The target was an antitoxin Xre/MbcA/ParS-like toxin-binding domain-containing protein from Geothermobacter hydrogeniphilus.

Target sequence: MPDCHSALPDIDLHDVESRCRLAKMIMRLFDHWRLPVRDQAVLLGLSPKSGTTIARYRAGRPFADRQDLLGRAGHLLGIHQALRSIFPHNIELAYRWVSQPNKQFGNTAPIEIMKQGYEGLLRIRRHLELEAP

Starting binder sequence: MDEFIKSVLAAAERPNLSEYPLEHAIQVLEDYLRKEGDELSEEEIRRIRATIEDLKRRLREKKEERRRQ

Structure prediction before any mutation:
């Protein structure tokens, strides 16, 4: 899966411990983005009521070896990587970007587009990669 | 004043920001004034407005440089 690998260059997604580390990385990212649990679930392709599953990932459960879940995780990390390239000297700008209303998206916060589904994640990632140096 | 906004103002002092960081900082600060301006002192408002104007000037300069290249 080229998109998962390209978003996660040093992670072997067939390895269980790597998927544990991926889940921890994503949970830390969600904390920095200050997302409610329902939004965390939706971004991973889960029901907004899947708080138990989110809690299990936080506790160390690996992400399942499923293409949709791992692809979403890769795009979330790719979004963060692009934001850090755009804002290399202010990490708070990078973390807060997803929640800031943005004229390029009709004064909607980018997180609302990301929550629409897998294609929303791709749209935001590609937008940011065009802006990254 | 909000700590995030203080960090945006501090980051705006850096030289050689690219176009997108300049555009985004302007938008963040203008949104903040619109939403929270009634809770800010006149000094805070003046500081934010001055920063916005400086960022806008720098953005115009960057766009002009790009057109020449």
């Amino acid at each position: 899966m080229p998109d998962c690998h390209s978003a996660l260059p040093d992670i072997d997604l067939h390895d269980v411990e790597s998927r544990c580390r991926l889940a921890k990385m994503i949970m830390r990212l969600f904390d920095h983005w200050r997302l409610p649990v329902r939004d965390q679930a939706v971004l991973l392709g889960l029901s907004p009521k899947s708080g138990t599953t989110i809690a299990r990932y936080r506790a160390g459960r690996p992400f399942a070896d499923r293409q949709d879940l791992l692809g979403r995780a890769g795009h979330l990390l790719g979004i963060h990587q692009a934001l850090r390239s755009i804002f290399p000297h202010n990490i708070e700008l990078a973390y807060r970007w997803v929640s800031q209303p943005n004229k390029q998206f009709g004064n909607t916060a980018p997180i609302e587009i990301m929550k629409q589904g897998y294609e929303g994640l791709l749209r935001i990632r590609r937008h940011l990669e065009l802006e990254a140096p | 004043m909000d700590e995030f906004i203080k960090s945006v103002l501090a980051a705006a002092e850096r030289p050689n920001l690219s176009e997108y960081p300049l555009e985004h900082a302007i938008q963040v600060l203008e949104d903040y004034l619109r939403k929270e301006g009634d809770e800010l002192s006149e000094e805070e408002i003046r500081r934010i407005r001055a920063t916005i104007e400086d960022l806008k000037r720098r953005l115009r300069e960057k766009k002009e440089e790009r057109r020449r290249q």

Every structure and every verdict on binding below came from computer prediction, and none was measured.

## Round 1: Gln27Glu

Gln27, in the binder's second helix, lay against target Asn102 and Lys103 and hydrogen-bonded to the backbone of Lys103. The calculation had no real preference for Gln27Glu, so the starting design remained the reference, the best design so far. Glutamate, nearly identical in shape, kept these contacts, and its charge brought no evident benefit beside the lysine.

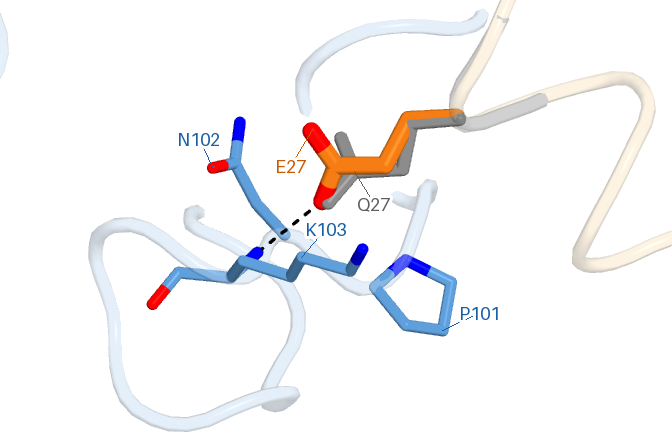
Gln27Glu beside target Pro101, Asn102 and Lys103, with the old side chain in gray, the new one in orange and target residues in blue. Each close-up shows one of several predicted models, with close polar atoms joined by dashes; the text counts only contacts that most of the models share.

## Round 2: Lys35Phe

Lys35, farther along the same helix, only grazed target Pro101. Lys35Phe was strongly disfavored by the calculation. The phenylalanine found no stable partner, while binder Arg14 lost its hydrogen bond to target His89 and binder Val28 left target Gln100. An exposed ring may have suited this peripheral site poorly, although the local contacts did not explain so large a penalty.

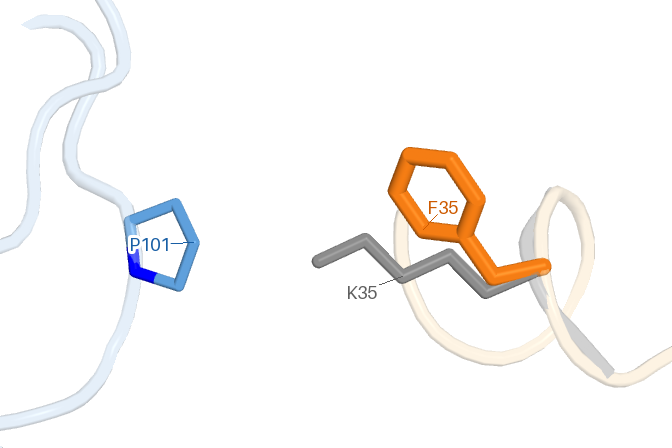
Lys35Phe near target Pro101.

## Round 3: Val28Ile

Val28, in the binder's second helix, rested against target Gln100. The calculation disfavored Val28Ile. Though larger by a methylene group, isoleucine made only glancing contact with target Leu93 and Gln100, which suggested that its shape fitted the space less well.

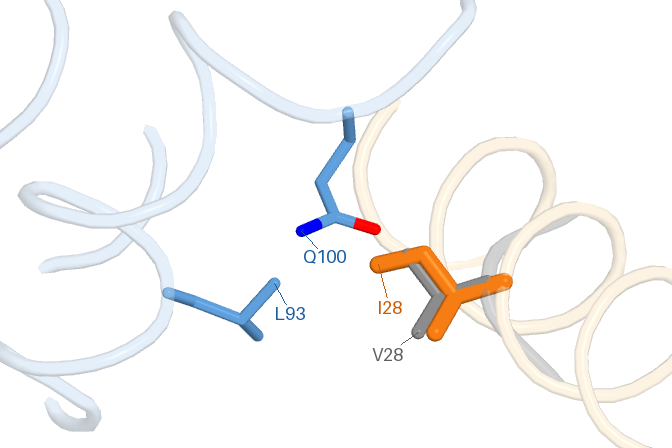
Val28Ile with target Leu93 and Gln100.

## Round 4: Phe4Arg

In the binder's first helix, Phe4 covered a helical patch formed by target Glu92, Leu93 and Arg96. Phe4Arg was heavily disfavored. The arginine touched target Glu92 and Arg34 but no longer packed against Leu93, and its positive charge sat close to target Arg34 and Arg96. Repulsion and the loss of nonpolar packing probably both contributed.

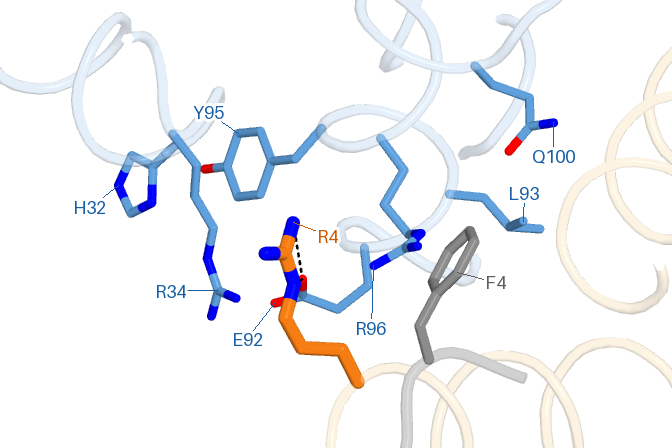
Phe4Arg among target residues including Arg34, Glu92, Leu93 and Arg96.

## Round 5: Arg14Asn

Arg14, in a binder loop, both leaned on target His89 and hydrogen-bonded to it. With Arg14Asn the prediction was essentially unchanged, and the reference kept its arginine. The shorter asparagine scarcely reached His89, so this contact appeared to be dispensable.

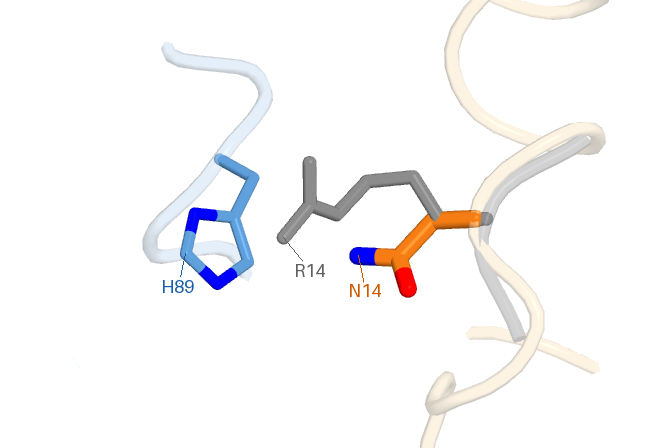
Arg14Asn next to target His89.

## Round 6: Phe4Thr

Phe4Thr replaced the binder ring lying over target Glu92, Leu93 and Arg96 with a small polar side chain. The calculation disfavored it by a wide margin. Threonine hydrogen-bonded to target Arg34 but gave up the ring's packing. Since threonine is uncharged, the result implied that uncovering this patch was costly even without repulsion.

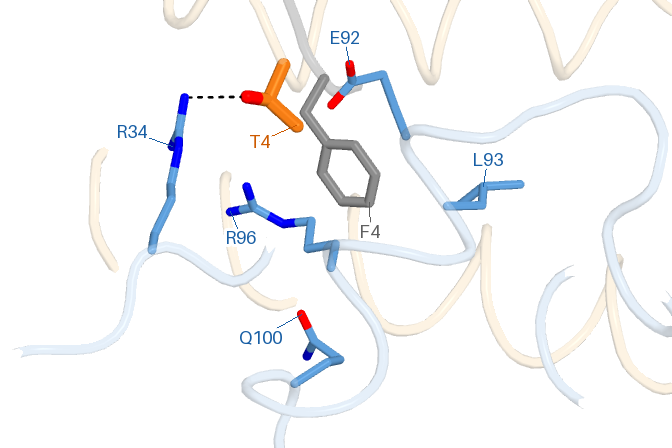
Phe4Thr with target Arg34, Glu92, Leu93, Arg96 and Gln100.

## Round 7: Ala25Met

Ala25, in the binder's second helix, had no consistent contact with the target. Ala25Met was favored by the calculation and became the new reference. Methionine reached target Leu93, already touched by binder Phe4 and Val8, and binder Gln27 gained a hydrogen bond to the backbone of target Pro101. The long, flexible side chain probably helped by burying more of the leucine without displacing an existing contact.

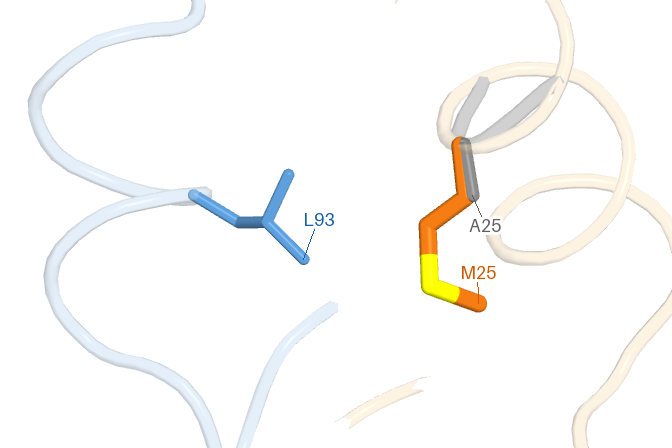
Ala25Met and target Leu93.

## Round 8: His24Met

Binder His24 sat against target Phe87, Trp97 and Gln100. The calculation was indifferent to His24Met, which was not retained. Methionine preserved the packing against Phe87 and Trp97, suggesting that these aromatic residues did not require a ring as their partner. Elsewhere, binder Phe4 picked up target Gln100, while binder Val8 and Met25 lost touch with target Leu93.

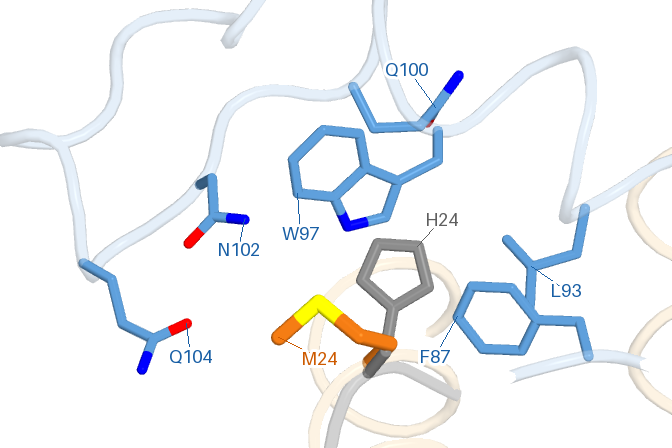
His24Met amid target residues including Phe87, Trp97 and Gln100.

## Round 9: Val28Leu

Val28Leu lengthened the binder side chain that rested on target Gln100. It was disfavored relative to the Met25 reference. Leucine still met Gln100, but binder Val8 came away from target Leu93. As with isoleucine, the extra bulk seemed to fit poorly, here perhaps by disturbing the neighboring packing.

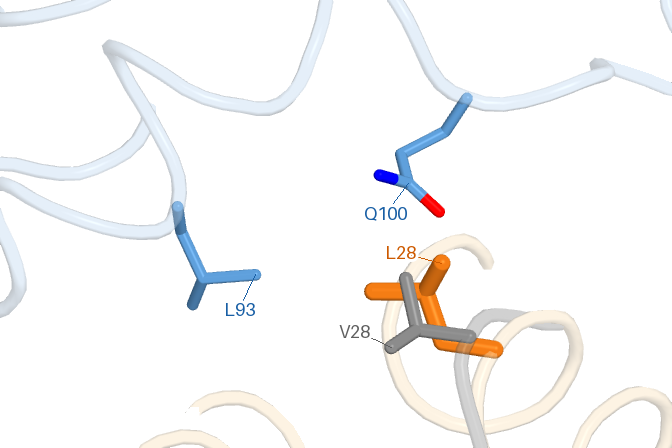
Val28Leu with target Leu93 and Gln100.

## Round 10: Phe4Val

Phe4Val put a small nonpolar residue where the binder's ring had spanned target Glu92, Leu93 and Arg96. The calculation disfavored the change. Valine held on to Leu93 and Arg96 but not Glu92, and a new salt bridge from binder Asp2 to target Arg96 did not make up the difference. The penalty was milder than those for arginine and threonine, consistent with a site that rewarded both nonpolar character and breadth.

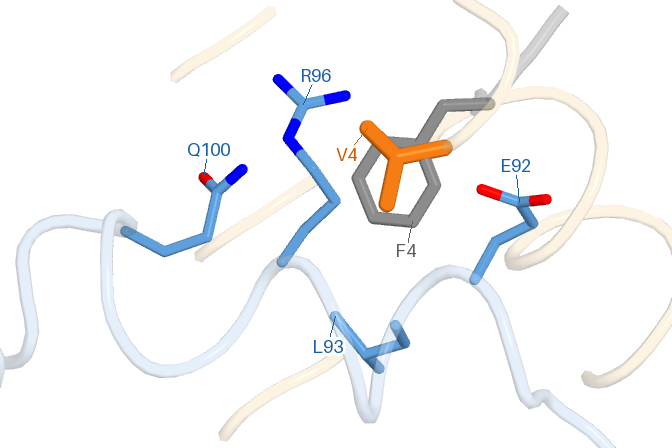
Phe4Val with target Glu92, Leu93, Arg96 and Gln100.

## Round 11: Phe4Tyr

Phe4Tyr added a hydroxyl group to the binder ring that contacted target Glu92, Leu93 and Arg96. The calculation favored this mutation, and it joined Met25 in the reference. Tyrosine packed against the same residues and formed no new hydrogen bond, so the contacts alone did not account for the gain. A ring with a polar tip may have suited a patch where a leucine was flanked by charged side chains.

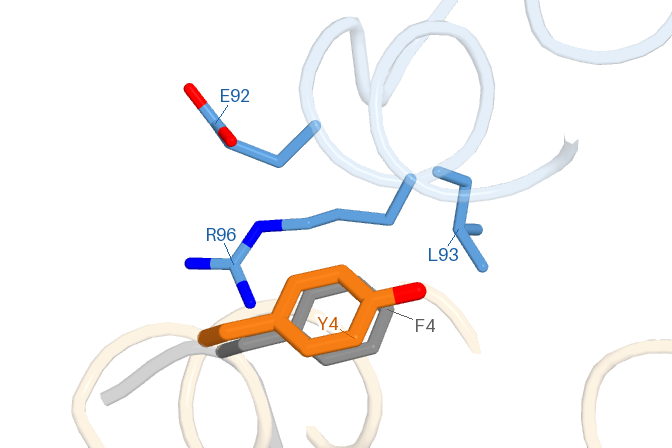
Phe4Tyr against target Glu92, Leu93 and Arg96.

## Round 12: Tyr20Leu

In the reference, Tyr20 of the binder's second helix packed against target Ile86 and Glu131 and hydrogen-bonded to target Trp97 and His127. Tyr20Leu was disfavored by the calculation. Leucine kept the packing and also touched target Phe87, but its side chain could not form hydrogen bonds. Their loss was the likely cost, and new ones from binder Glu23 and Gln27 to target Gln104 and Asn107, respectively, did not offset it.

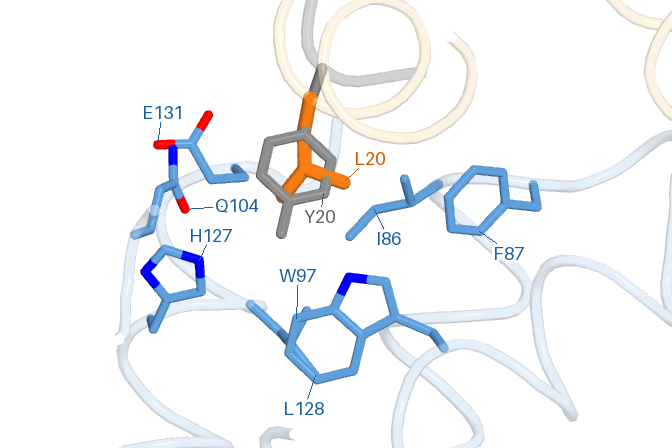
Tyr20Leu surrounded by target residues including Ile86, Phe87, Trp97, His127 and Glu131.

## Round 13: Val8Leu

Val8, in the binder's first helix, made nonpolar contact with target Leu93. The calculation favored the reference over Val8Leu. Leucine touched the same residue and nothing more, leaving the cause unclear. With binder Tyr4 and Met25 also gathered around Leu93, there may have been little room for a longer side chain.

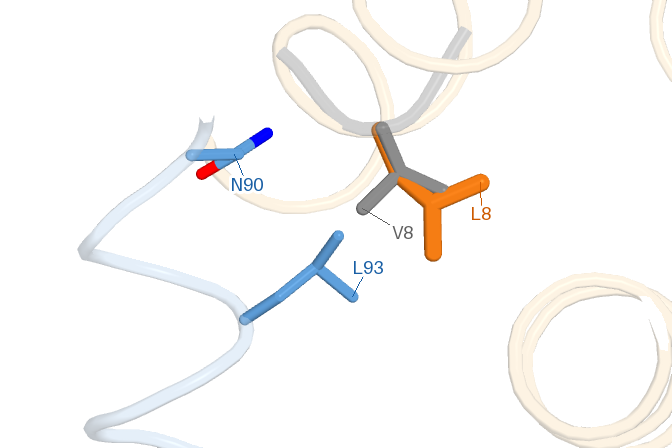
Val8Leu near target Asn90 and Leu93.

## Round 14: Glu13Lys

Glu13, at the end of the binder's first helix, made no lasting contact with the target. Reversing its charge through Glu13Lys left the prediction about level, and the reference stood. Lysine also stayed clear of the target, which presumably explained why the charge mattered so little.

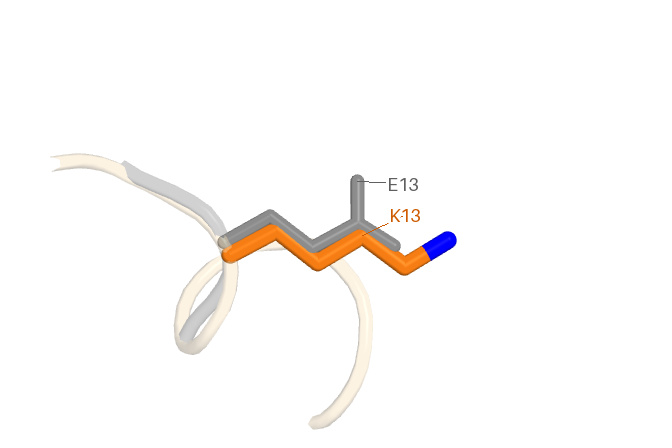
Glu13Lys, with no target residue close enough to be drawn.

## Round 15: Pro21Lys

Pro21, early in the binder's second helix, lay on target Ile86 and Phe87. Pro21Lys was neither favored nor disfavored, and the proline was kept. Lysine maintained the packing, probably through the hydrocarbon part of its side chain, and added a hydrogen bond to the backbone of Ile86. That bond may have gained little because it had to compete with water.

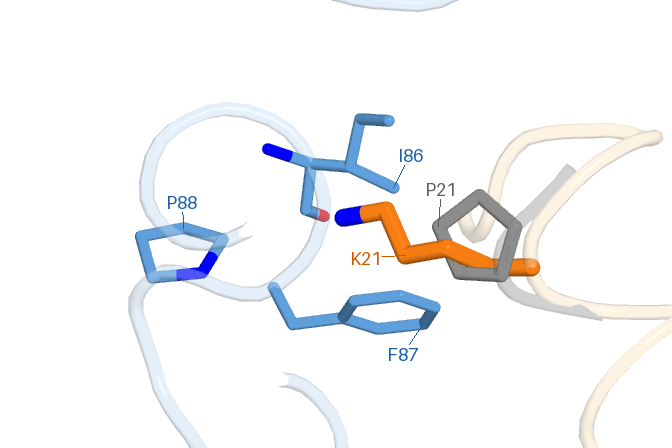
Pro21Lys beside target Ile86, Phe87 and Pro88.

## Round 16: Arg14Val

Arg14Val replaced the binder loop residue that packed against and hydrogen-bonded to target His89. This mutation was disfavored. Valine retained the packing without the hydrogen bond, but that loss was an incomplete explanation, since asparagine had lost the bond at no apparent cost. The loop may instead have preferred a strongly polar residue.

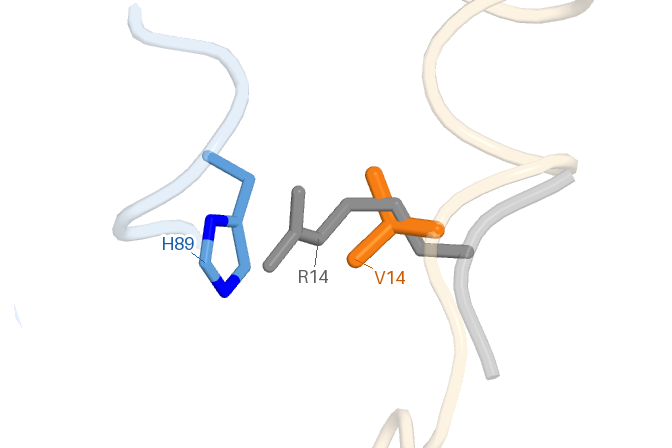
Arg14Val next to target His89.

## Round 17: Val28Ala

Val28Ala shortened the binder side chain in contact with target Gln100. The calculation disfavored the substitution. Alanine made no regular contact with the target, and the hydrogen bonds from binder Asp31 to target Gln100 and from binder Arg14 to target His89 disappeared. With both larger and smaller replacements disfavored, valine appeared well matched to the available space.

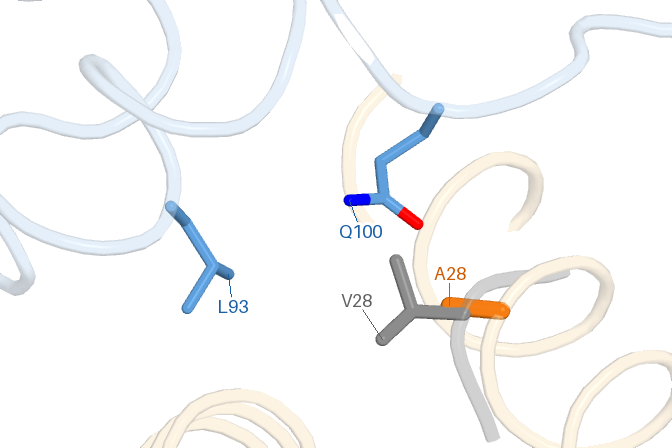
Val28Ala with target Leu93 and Gln100.

## Round 18: Arg14Tyr

Arg14Tyr placed an aromatic ring where the binder's arginine had touched and hydrogen-bonded to target His89. The result was disfavored by the calculation. Like valine, tyrosine packed against the histidine without a hydrogen bond. This supported the inference that a largely hydrophobic side chain suited the loop less well than arginine or asparagine.

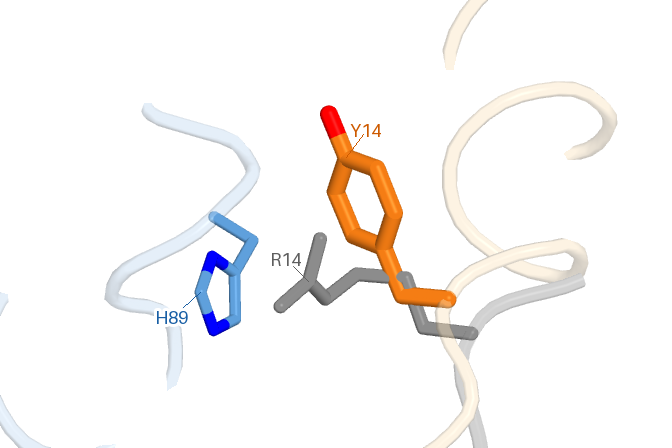
Arg14Tyr next to target His89.

## Round 19: Ala11Ser

Ala11, in the binder's first helix, sat against Asn90 in a target loop. The calculation favored Ala11Ser, which was carried into the reference. Serine formed a hydrogen bond with Asn90. Its hydroxyl probably helped by giving the polar amide a partner while adding very little bulk.

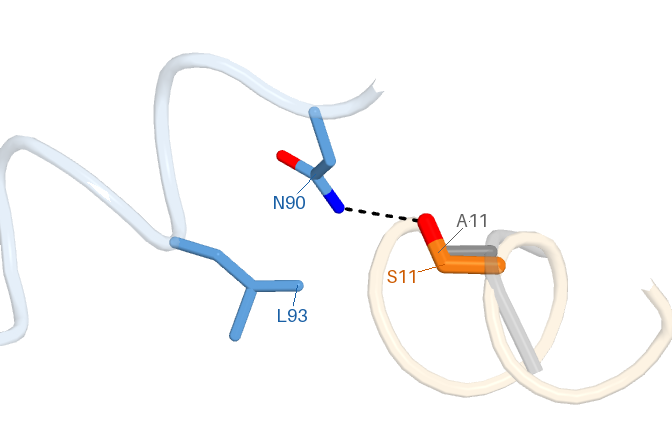
Ala11Ser with target Asn90 and Leu93.

## The resulting design

The best design was Phe4Tyr + Ala11Ser + Ala25Met. The calculation strongly favored it over the starting binder and predicted its interface with confidence.

Final binder sequence: MDEYIKSVLASAERPNLSEYPLEHMIQVLEDYLRKEGDELSEEEIRRIRATIEDLKRRLREKKEERRRQ

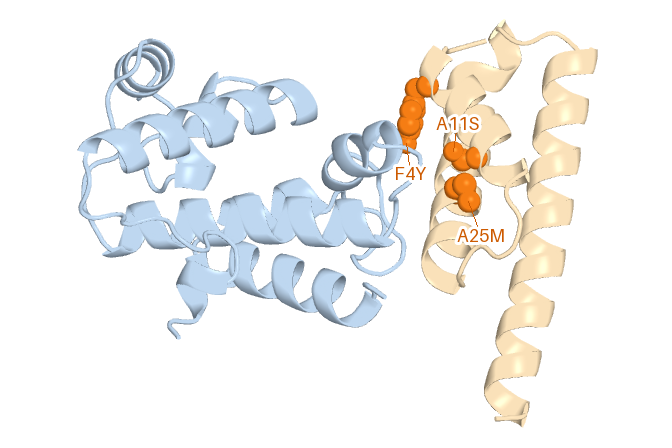
The whole final complex, with the target in pale blue, the binder in pale orange and the side chains that differ from the start as orange spheres.

The predictions favored a binder that enclosed target Leu93 with side chains of well-matched size: an aromatic ring at position 4, preferably tyrosine, that also covered target Glu92 and Arg96, with valine at 8 and methionine at 25. Valine was also preferred at binder position 28, against target Gln100, which binder Asp31 hydrogen-bonded.

At polar sites, the predictions favored serine at binder position 11, which joined binder Ser7 in hydrogen-bonding to target Asn90, and tyrosine at 20, which combined packing with hydrogen bonds to target Trp97 and His127. Binder positions 21 and 24, around target Phe87, and 27, beside target Lys103, each tolerated a replacement that preserved the main contacts.

The calculations argued against a small or positively charged residue at binder position 4, leucine at 8 or 20, a larger or smaller side chain at 28, valine or tyrosine in the loop at 14, and phenylalanine at the peripheral position 35.